Side-chain replacements in a nanobody against a Sinomonas helicase-associated domain

A tryptophan on one of the target's helices lies amid the binding site, touched by both loops and framework of the starting nanobody. The target is a helicase-associated domain-containing protein from Sinomonas, possibly just one domain of it. No binder here has been made or assayed, and all structures and binding effects are predictions.

Target sequence: MDEVMRQRMAREITGLPEPKQPEDQFARILHALADFHERHDRVPEWNAEEASESWLGAWLEAQRAAERSGTLPESRSRMIEEILGAHWA

Starting nanobody: EVQLVESGGGLVQPGGSLRLSCAASGFTSGPDAMAWFRQAPGKEREFVAESLVGEENYYGASVVGRFTMSRDDSKNTVYLQMNSLRAEDTAVYYCAAIVFDDGGGFEAYWGQGTLVTVSS

Folding the sequences together gives this model.
Amino acid sequence: MDEVMRQRMAREITGLPEPKQPEDQFARILHALADFHERHDRVPEWNAEEASESWLGAWLEAQRAAERSGTLPESRSRMIEEILGAHWA
Amino acid sequence: EVQLVESGGGLVQPGGSLRLSCAASGFTSGPDAMAWFRQAPGKEREFVAESLVGEENYYGASVVGRFTMSRDDSKNTVYLQMNSLRAEDTAVYYCAAIVFDDGGGFEAYWGQGTLVTVSS
């Protein structure tokens, strides 16, 4: 039994937490974006001095690029639009 | 104590390649996201790449197609493979790690950076 199989079985038997899911991550980042927008009445900037704002700004720019290229899933696009408005990209 | 250590920077000629590493330690369950940023002298910090668990990697427009981010979960390490390097890629490269908290916020952690110089 290889090490990957052993670790997988141990997680199933012991009830250890599953790795975080992509949709859980997206929802948590959206919550942070909504909080930022509500507190500051602007979008986060990727070149900001504060590290958390800088990362959030970079993330948003990645979403904008995906939206403009047509690769952002429509459900994700709508969730961002609910926070930032129709011209967010 | 959370710690991120970048390595792999150095001097390389235009058209060359380098592989940066970012070793993460002190995380209870590992970071939710990892990213690379860079800052050239006299310029603002620029986004380079990000990796979220279970998602395709995202790259900045200036590096897409030349840089590839990858992960080694067994070592809790991410890599940035930089190919077709140009003088414009000269910068200090910073690794960032993101941990989402249960209250809907998140924390970002930075490394101290590794210098990449692309010069003929």

Numbering runs sequentially along each chain, without an antibody scheme. Each variant is compared with the parent sequence, the best design so far, and replacements carry forward only where stated.

1. A108G removes a methyl group from the binder's CDR3, where alanine rests against target A51 and S52. The variant's affinity is estimated to be far higher than the parent's, and it becomes the parent sequence. Glycine only grazes those residues, while binder E50 gains contact with target A58 and a hydrogen bond to the backbone of W59. Losing the methyl probably lets the nanobody settle differently against the helix.

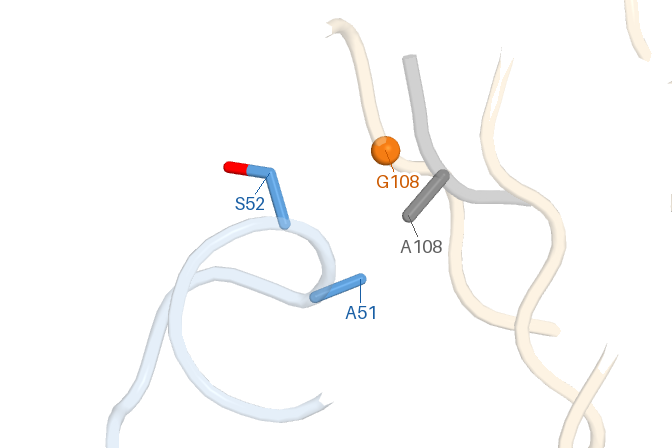
A108G beside target A51 and S52, with the old side chain gray, the new one orange and target residues blue. Dashes in these pictures mark polar contacts in a single prediction; only those that persist from model to model count as bonds in the text.

2. V53I enlarges a CDR2 valine that brushes target K20 and Q25. The replacement is predicted to be neutral for affinity. Isoleucine merely skims Q25, so its extra carbon apparently finds little to cover.

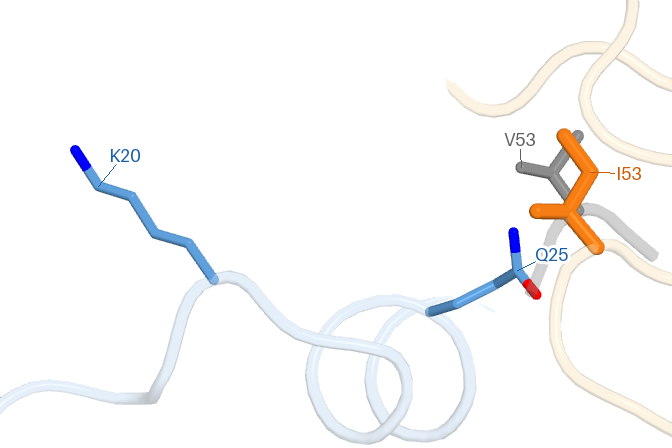
V53I with target K20 and Q25.

3. S29D puts a negative charge in CDR1, where serine makes no lasting target contact. The variant is expected to bind about as well as the parent. Aspartate also finds no steady partner, which probably explains the indifference.

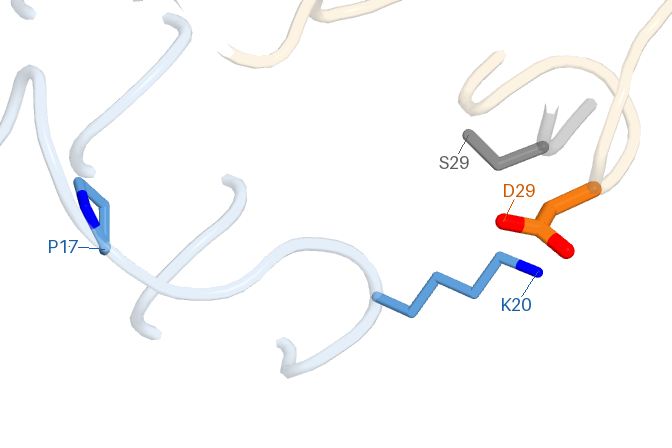
S29D with target P17 and K20.

4. I98V shortens a CDR3 isoleucine lying against target S52 and W55, the tryptophan of the opening. Affinity is estimated to be close to the parent's. Valine gives up S52 but keeps W55, suggesting that the hydrophobic contact with the ring matters more.

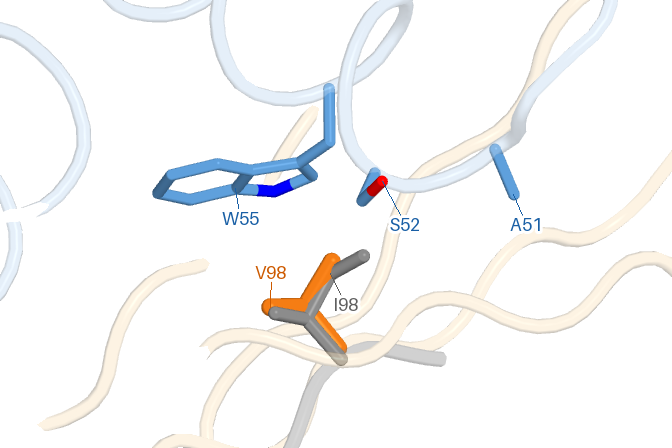
I98V with target A51, S52 and W55.

5. A33G strips the methyl from a CDR1 alanine that meets target W55. The replacement is predicted to enhance affinity, and this variant becomes the parent sequence. Glycine hardly touches W55, but the backbone of binder M34 now hydrogen-bonds to it, while binder F100 loses target Q25. The added room plausibly lets the tryptophan reach the binder's main chain.

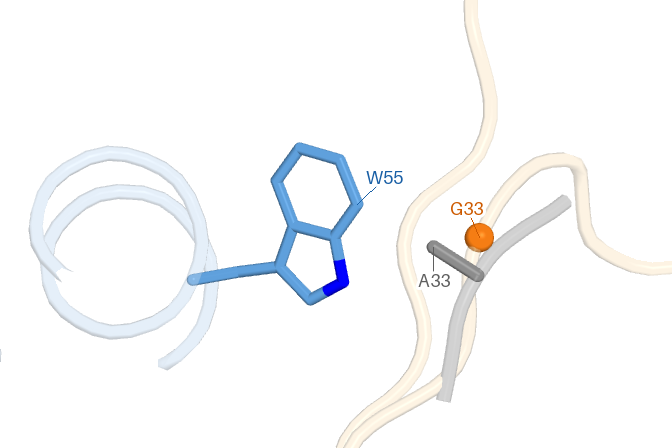
A33G beside target W55.

6. I98V returns on the new parent, where the isoleucine contacts target W55. The binder is predicted to remain about as able to bind. Valine preserves that contact, although the backbone hydrogen bond from binder M34 disappears, so this bond alone seems not to decide the outcome.

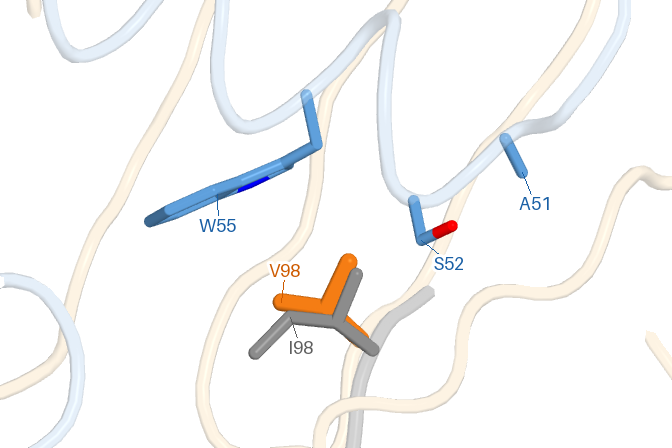
I98V with target A51, S52 and W55.

7. F100M, G103D and G108L change CDR3 together. In the parent, F100 lies against target R28 and I29, G103 has no regular contact, and G108 grazes A51 and S52. Affinity is estimated to be far lower than the parent's. The complex cannot be modelled reliably, so the new contacts are unknown. Crowding by leucine is plausible, but the three effects cannot be separated.

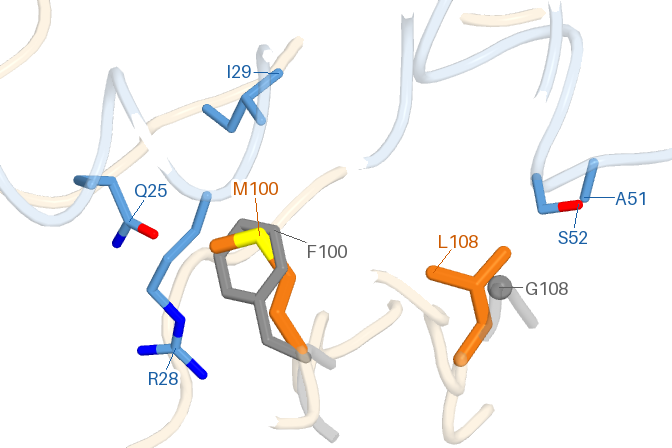
F100M and G108L with target Q25, R28, I29, A51 and S52.

8. D32V replaces a CDR1 aspartate that forms a salt bridge with target K20. The predicted effect on affinity is neutral. Valine settles against target Q25 and the backbone of binder V53 hydrogen-bonds to that glutamine, while the bond from binder M34 to W55 is lost. Gains and losses may cancel.

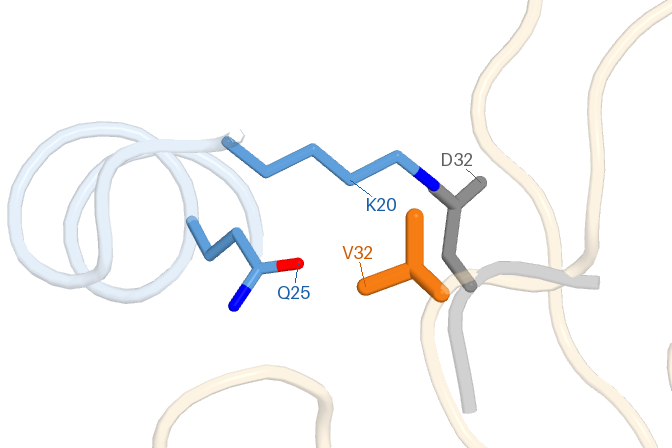
D32V with target K20 and Q25.

9. G108R places a long, charged side chain where glycine skims target A51 and S52. The variant is expected to be far less able to bind. No trustworthy binding arrangement emerges. Since even alanine fares worse than glycine here, arginine probably cannot fit.

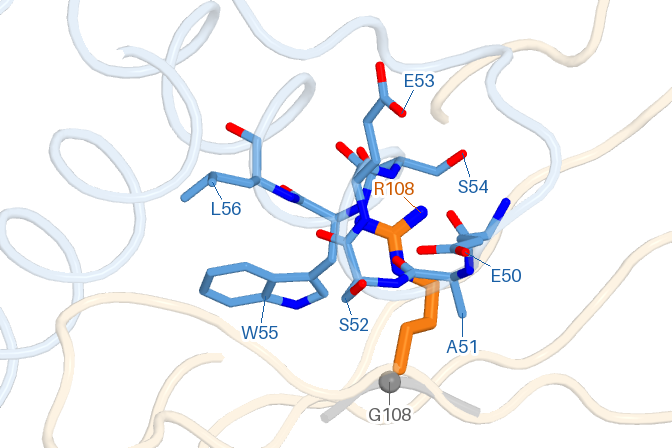
G108R laid onto the parent's pose, near target residues E50 through L56.

10. E50L in CDR2 comes with I98Y and G108T in CDR3. Binder E50 touches target W55, A58 and W59 and hydrogen-bonds to the W59 backbone; I98 meets W55, and G108 grazes A51 and S52. Estimated affinity falls far below the parent's. Leucine loses A58 and the hydrogen bond, tyrosine stays on W55, and threonine presses against A51. Binder M34 and W110 also lose hydrogen bonds, to target W55 and E49 respectively. Added bulk and lost polar pairing could both contribute.

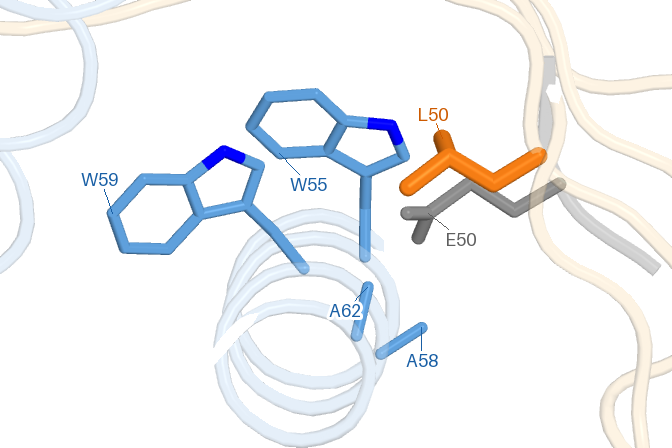
E50L with target W55, A58, W59 and A62.

11. M34E, G54D and G108N alter all three CDRs. The M34 backbone hydrogen-bonds to target W55, G54 brushes P22, and G108 brushes A51 and S52. Together the replacements are predicted to reduce affinity sharply. The binder's placement becomes too uncertain to read contacts. A side chain at 108 is again a suspect, though either new charge could share the blame.

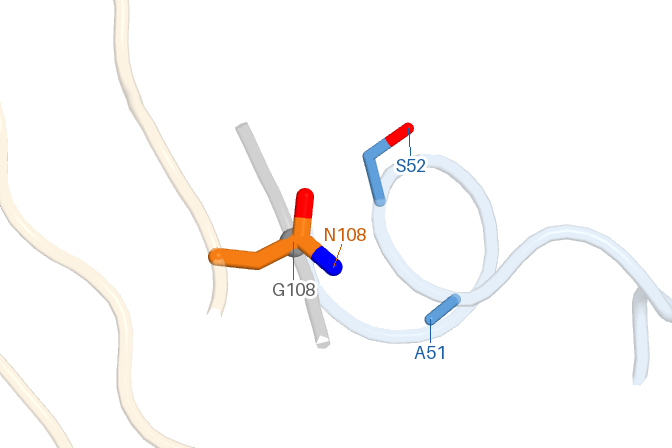
G108N beside target A51 and S52.

12. G33R introduces arginine where the CDR1 glycine lightly touches target W55. The variant is predicted to be much less able to bind, and no dependable complex is obtained. Together with A33G, this suggests that the tryptophan needs the space a side chain would occupy.

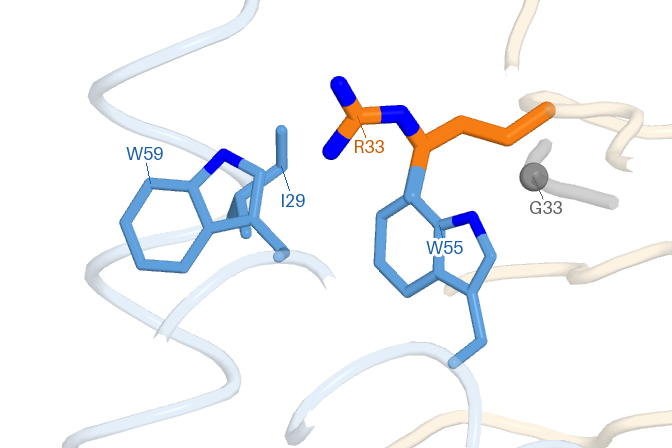
G33R with target I29, W55 and W59.

13. D101N removes the charge from a CDR3 aspartate in marginal contact with target R28. Affinity is estimated to be near the parent's. Asparagine has no persistent contact, so the loose pairing with the arginine probably contributes little.

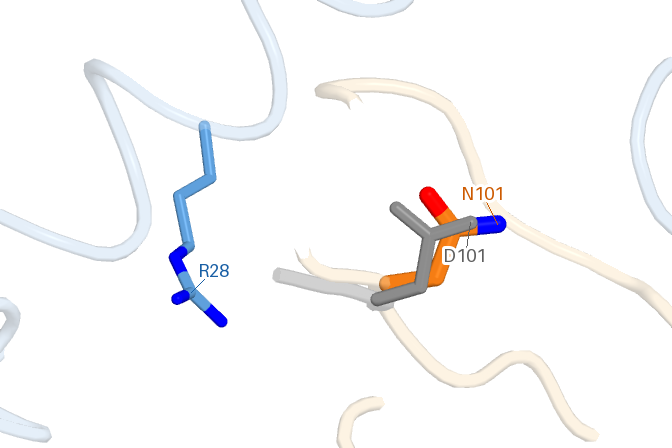
D101N near target R28.

14. D32V, M34L and I98V are combined. In the parent, D32 forms its salt bridge with target K20, while the M34 backbone and the I98 side chain engage W55. The combination is predicted to enhance affinity and becomes the parent sequence. V32 lightly touches target Q25, R28 and I29, L34 keeps the backbone hydrogen bond, and V98 stays on W55. D32V and I98V each appear neutral alone, and these contacts do not clearly explain the gain.

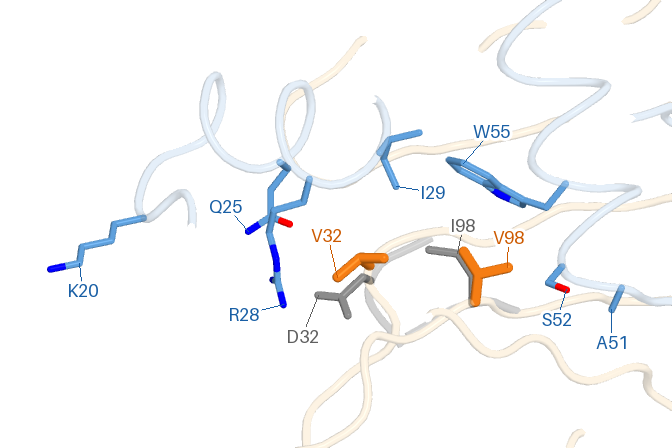
D32V and I98V with target K20, Q25, R28, I29, A51, S52 and W55.

15. V98L, F100V and Y109L reshape CDR3. V98 contacts target W55, F100 covers R28, I29 and A32, and Y109 grazes A51. The variant is expected to be far less able to bind. L98 spreads onto S52 and L56, V100 retains only R28, adding a backbone hydrogen bond, and L109 still grazes A51. Target W55 gains binder V32 but loses binder E50, F106 and the bond to L34. Disturbed packing around the tryptophan and loss of the aromatic ring at 100 are both plausible causes.

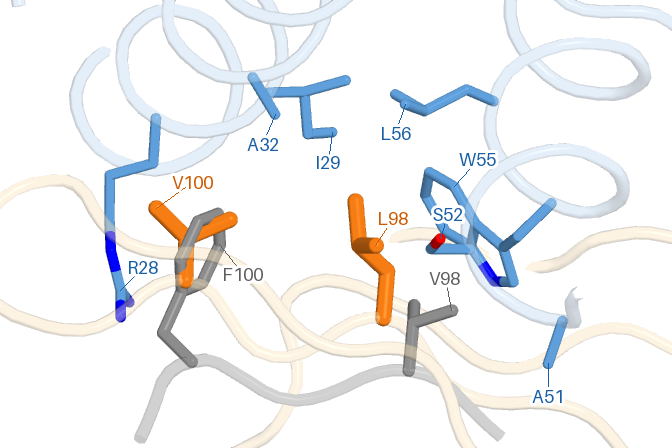
V98L and F100V with target R28, I29, A32, A51, S52, W55 and L56.

16. E50D shortens the binder glutamate that lies along target W55, A58 and W59 and hydrogen-bonds to the W59 backbone. Affinity is estimated to be lower than the parent's. Aspartate makes only faint contact with the two tryptophans and loses that bond, and the bond from binder L34 to W55 goes too. With charge unchanged, reach is the likely difference.

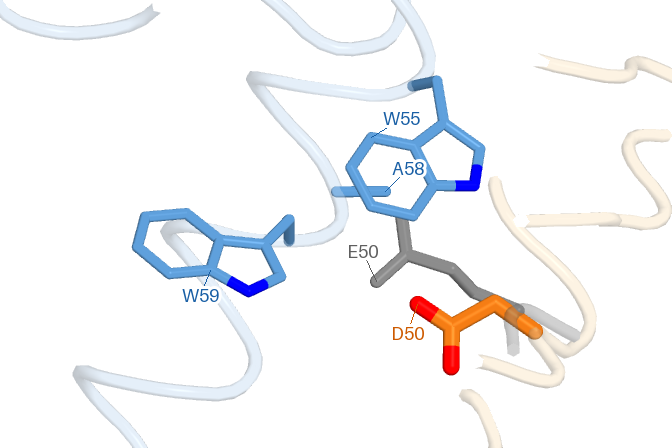
E50D with target W55, A58 and W59.

17. G108A restores the starting alanine where glycine skims target A51 and S52. The replacement is predicted to reduce affinity greatly. Alanine sits against both residues, but binder E50 loses target A58 and binder L34 loses its bond to W55. The methyl seems to act as a wedge, adding local contact at the expense of the wider fit.

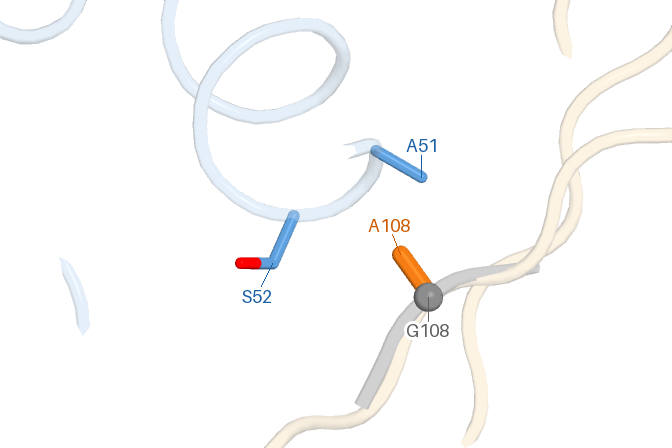
G108A beside target A51 and S52, with the parent laid onto the new pose.

18. L34M restores methionine at the CDR1 position whose backbone hydrogen-bonds to target W55. The binder is predicted to remain about as able to bind. The bond persists, as suits a main-chain interaction, and leucine alone therefore seems unlikely to explain the gain in variant 14.

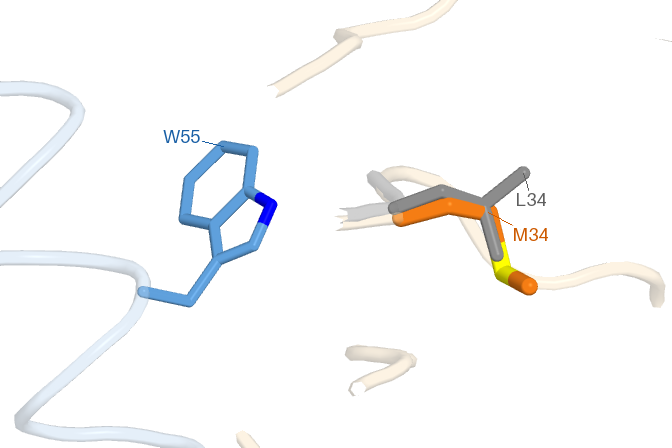
L34M beside target W55.

The best design overall is variant 14, carrying D32V, A33G, M34L, I98V and A108G. Its predicted affinity is far higher than the starting nanobody's, and its interface is modelled with confidence.

Final sequence: EVQLVESGGGLVQPGGSLRLSCAASGFTSGPVGLAWFRQAPGKEREFVAESLVGEENYYGASVVGRFTMSRDDSKNTVYLQMNSLRAEDTAVYYCAAVVFDDGGGFEGYWGQGTLVTVSS

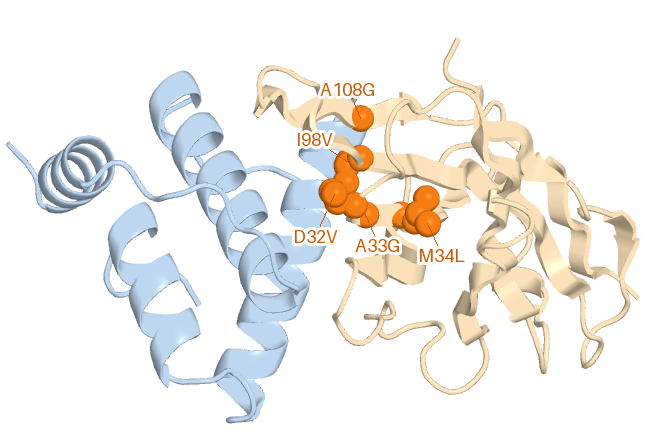
The final complex, with the target pale blue, the binder pale orange and side chains that differ from the start as orange spheres.

The predictions favor a binder that leaves room for the helix bearing target W55. Glycine is preferred at binder 108, facing A51 and S52, and at 33, facing W55. Around that tryptophan, they favor valine or isoleucine at 98, leucine or methionine at 34, and a glutamate at 50 long enough to reach the W59 backbone.

In the final model, binder L52, F100 and F106 provide hydrophobic cover for target I29, with F106 extending to W55 and L56. Binder Y58 lies along target E61, A62 and A65, and binder E55 pairs with R76. Framework residues F37, E44, R45, F47 and W110 engage the target loop from W46 to E50. None of these is tested singly, so their roles are inferred mainly from contacts.

Single replacements at binder 29, 32, 53 and 101 make little predicted difference. The changes to avoid, by these predictions, are side chains at 33 or 108 and shortening of binder E50, with caution about giving up the ring of F100.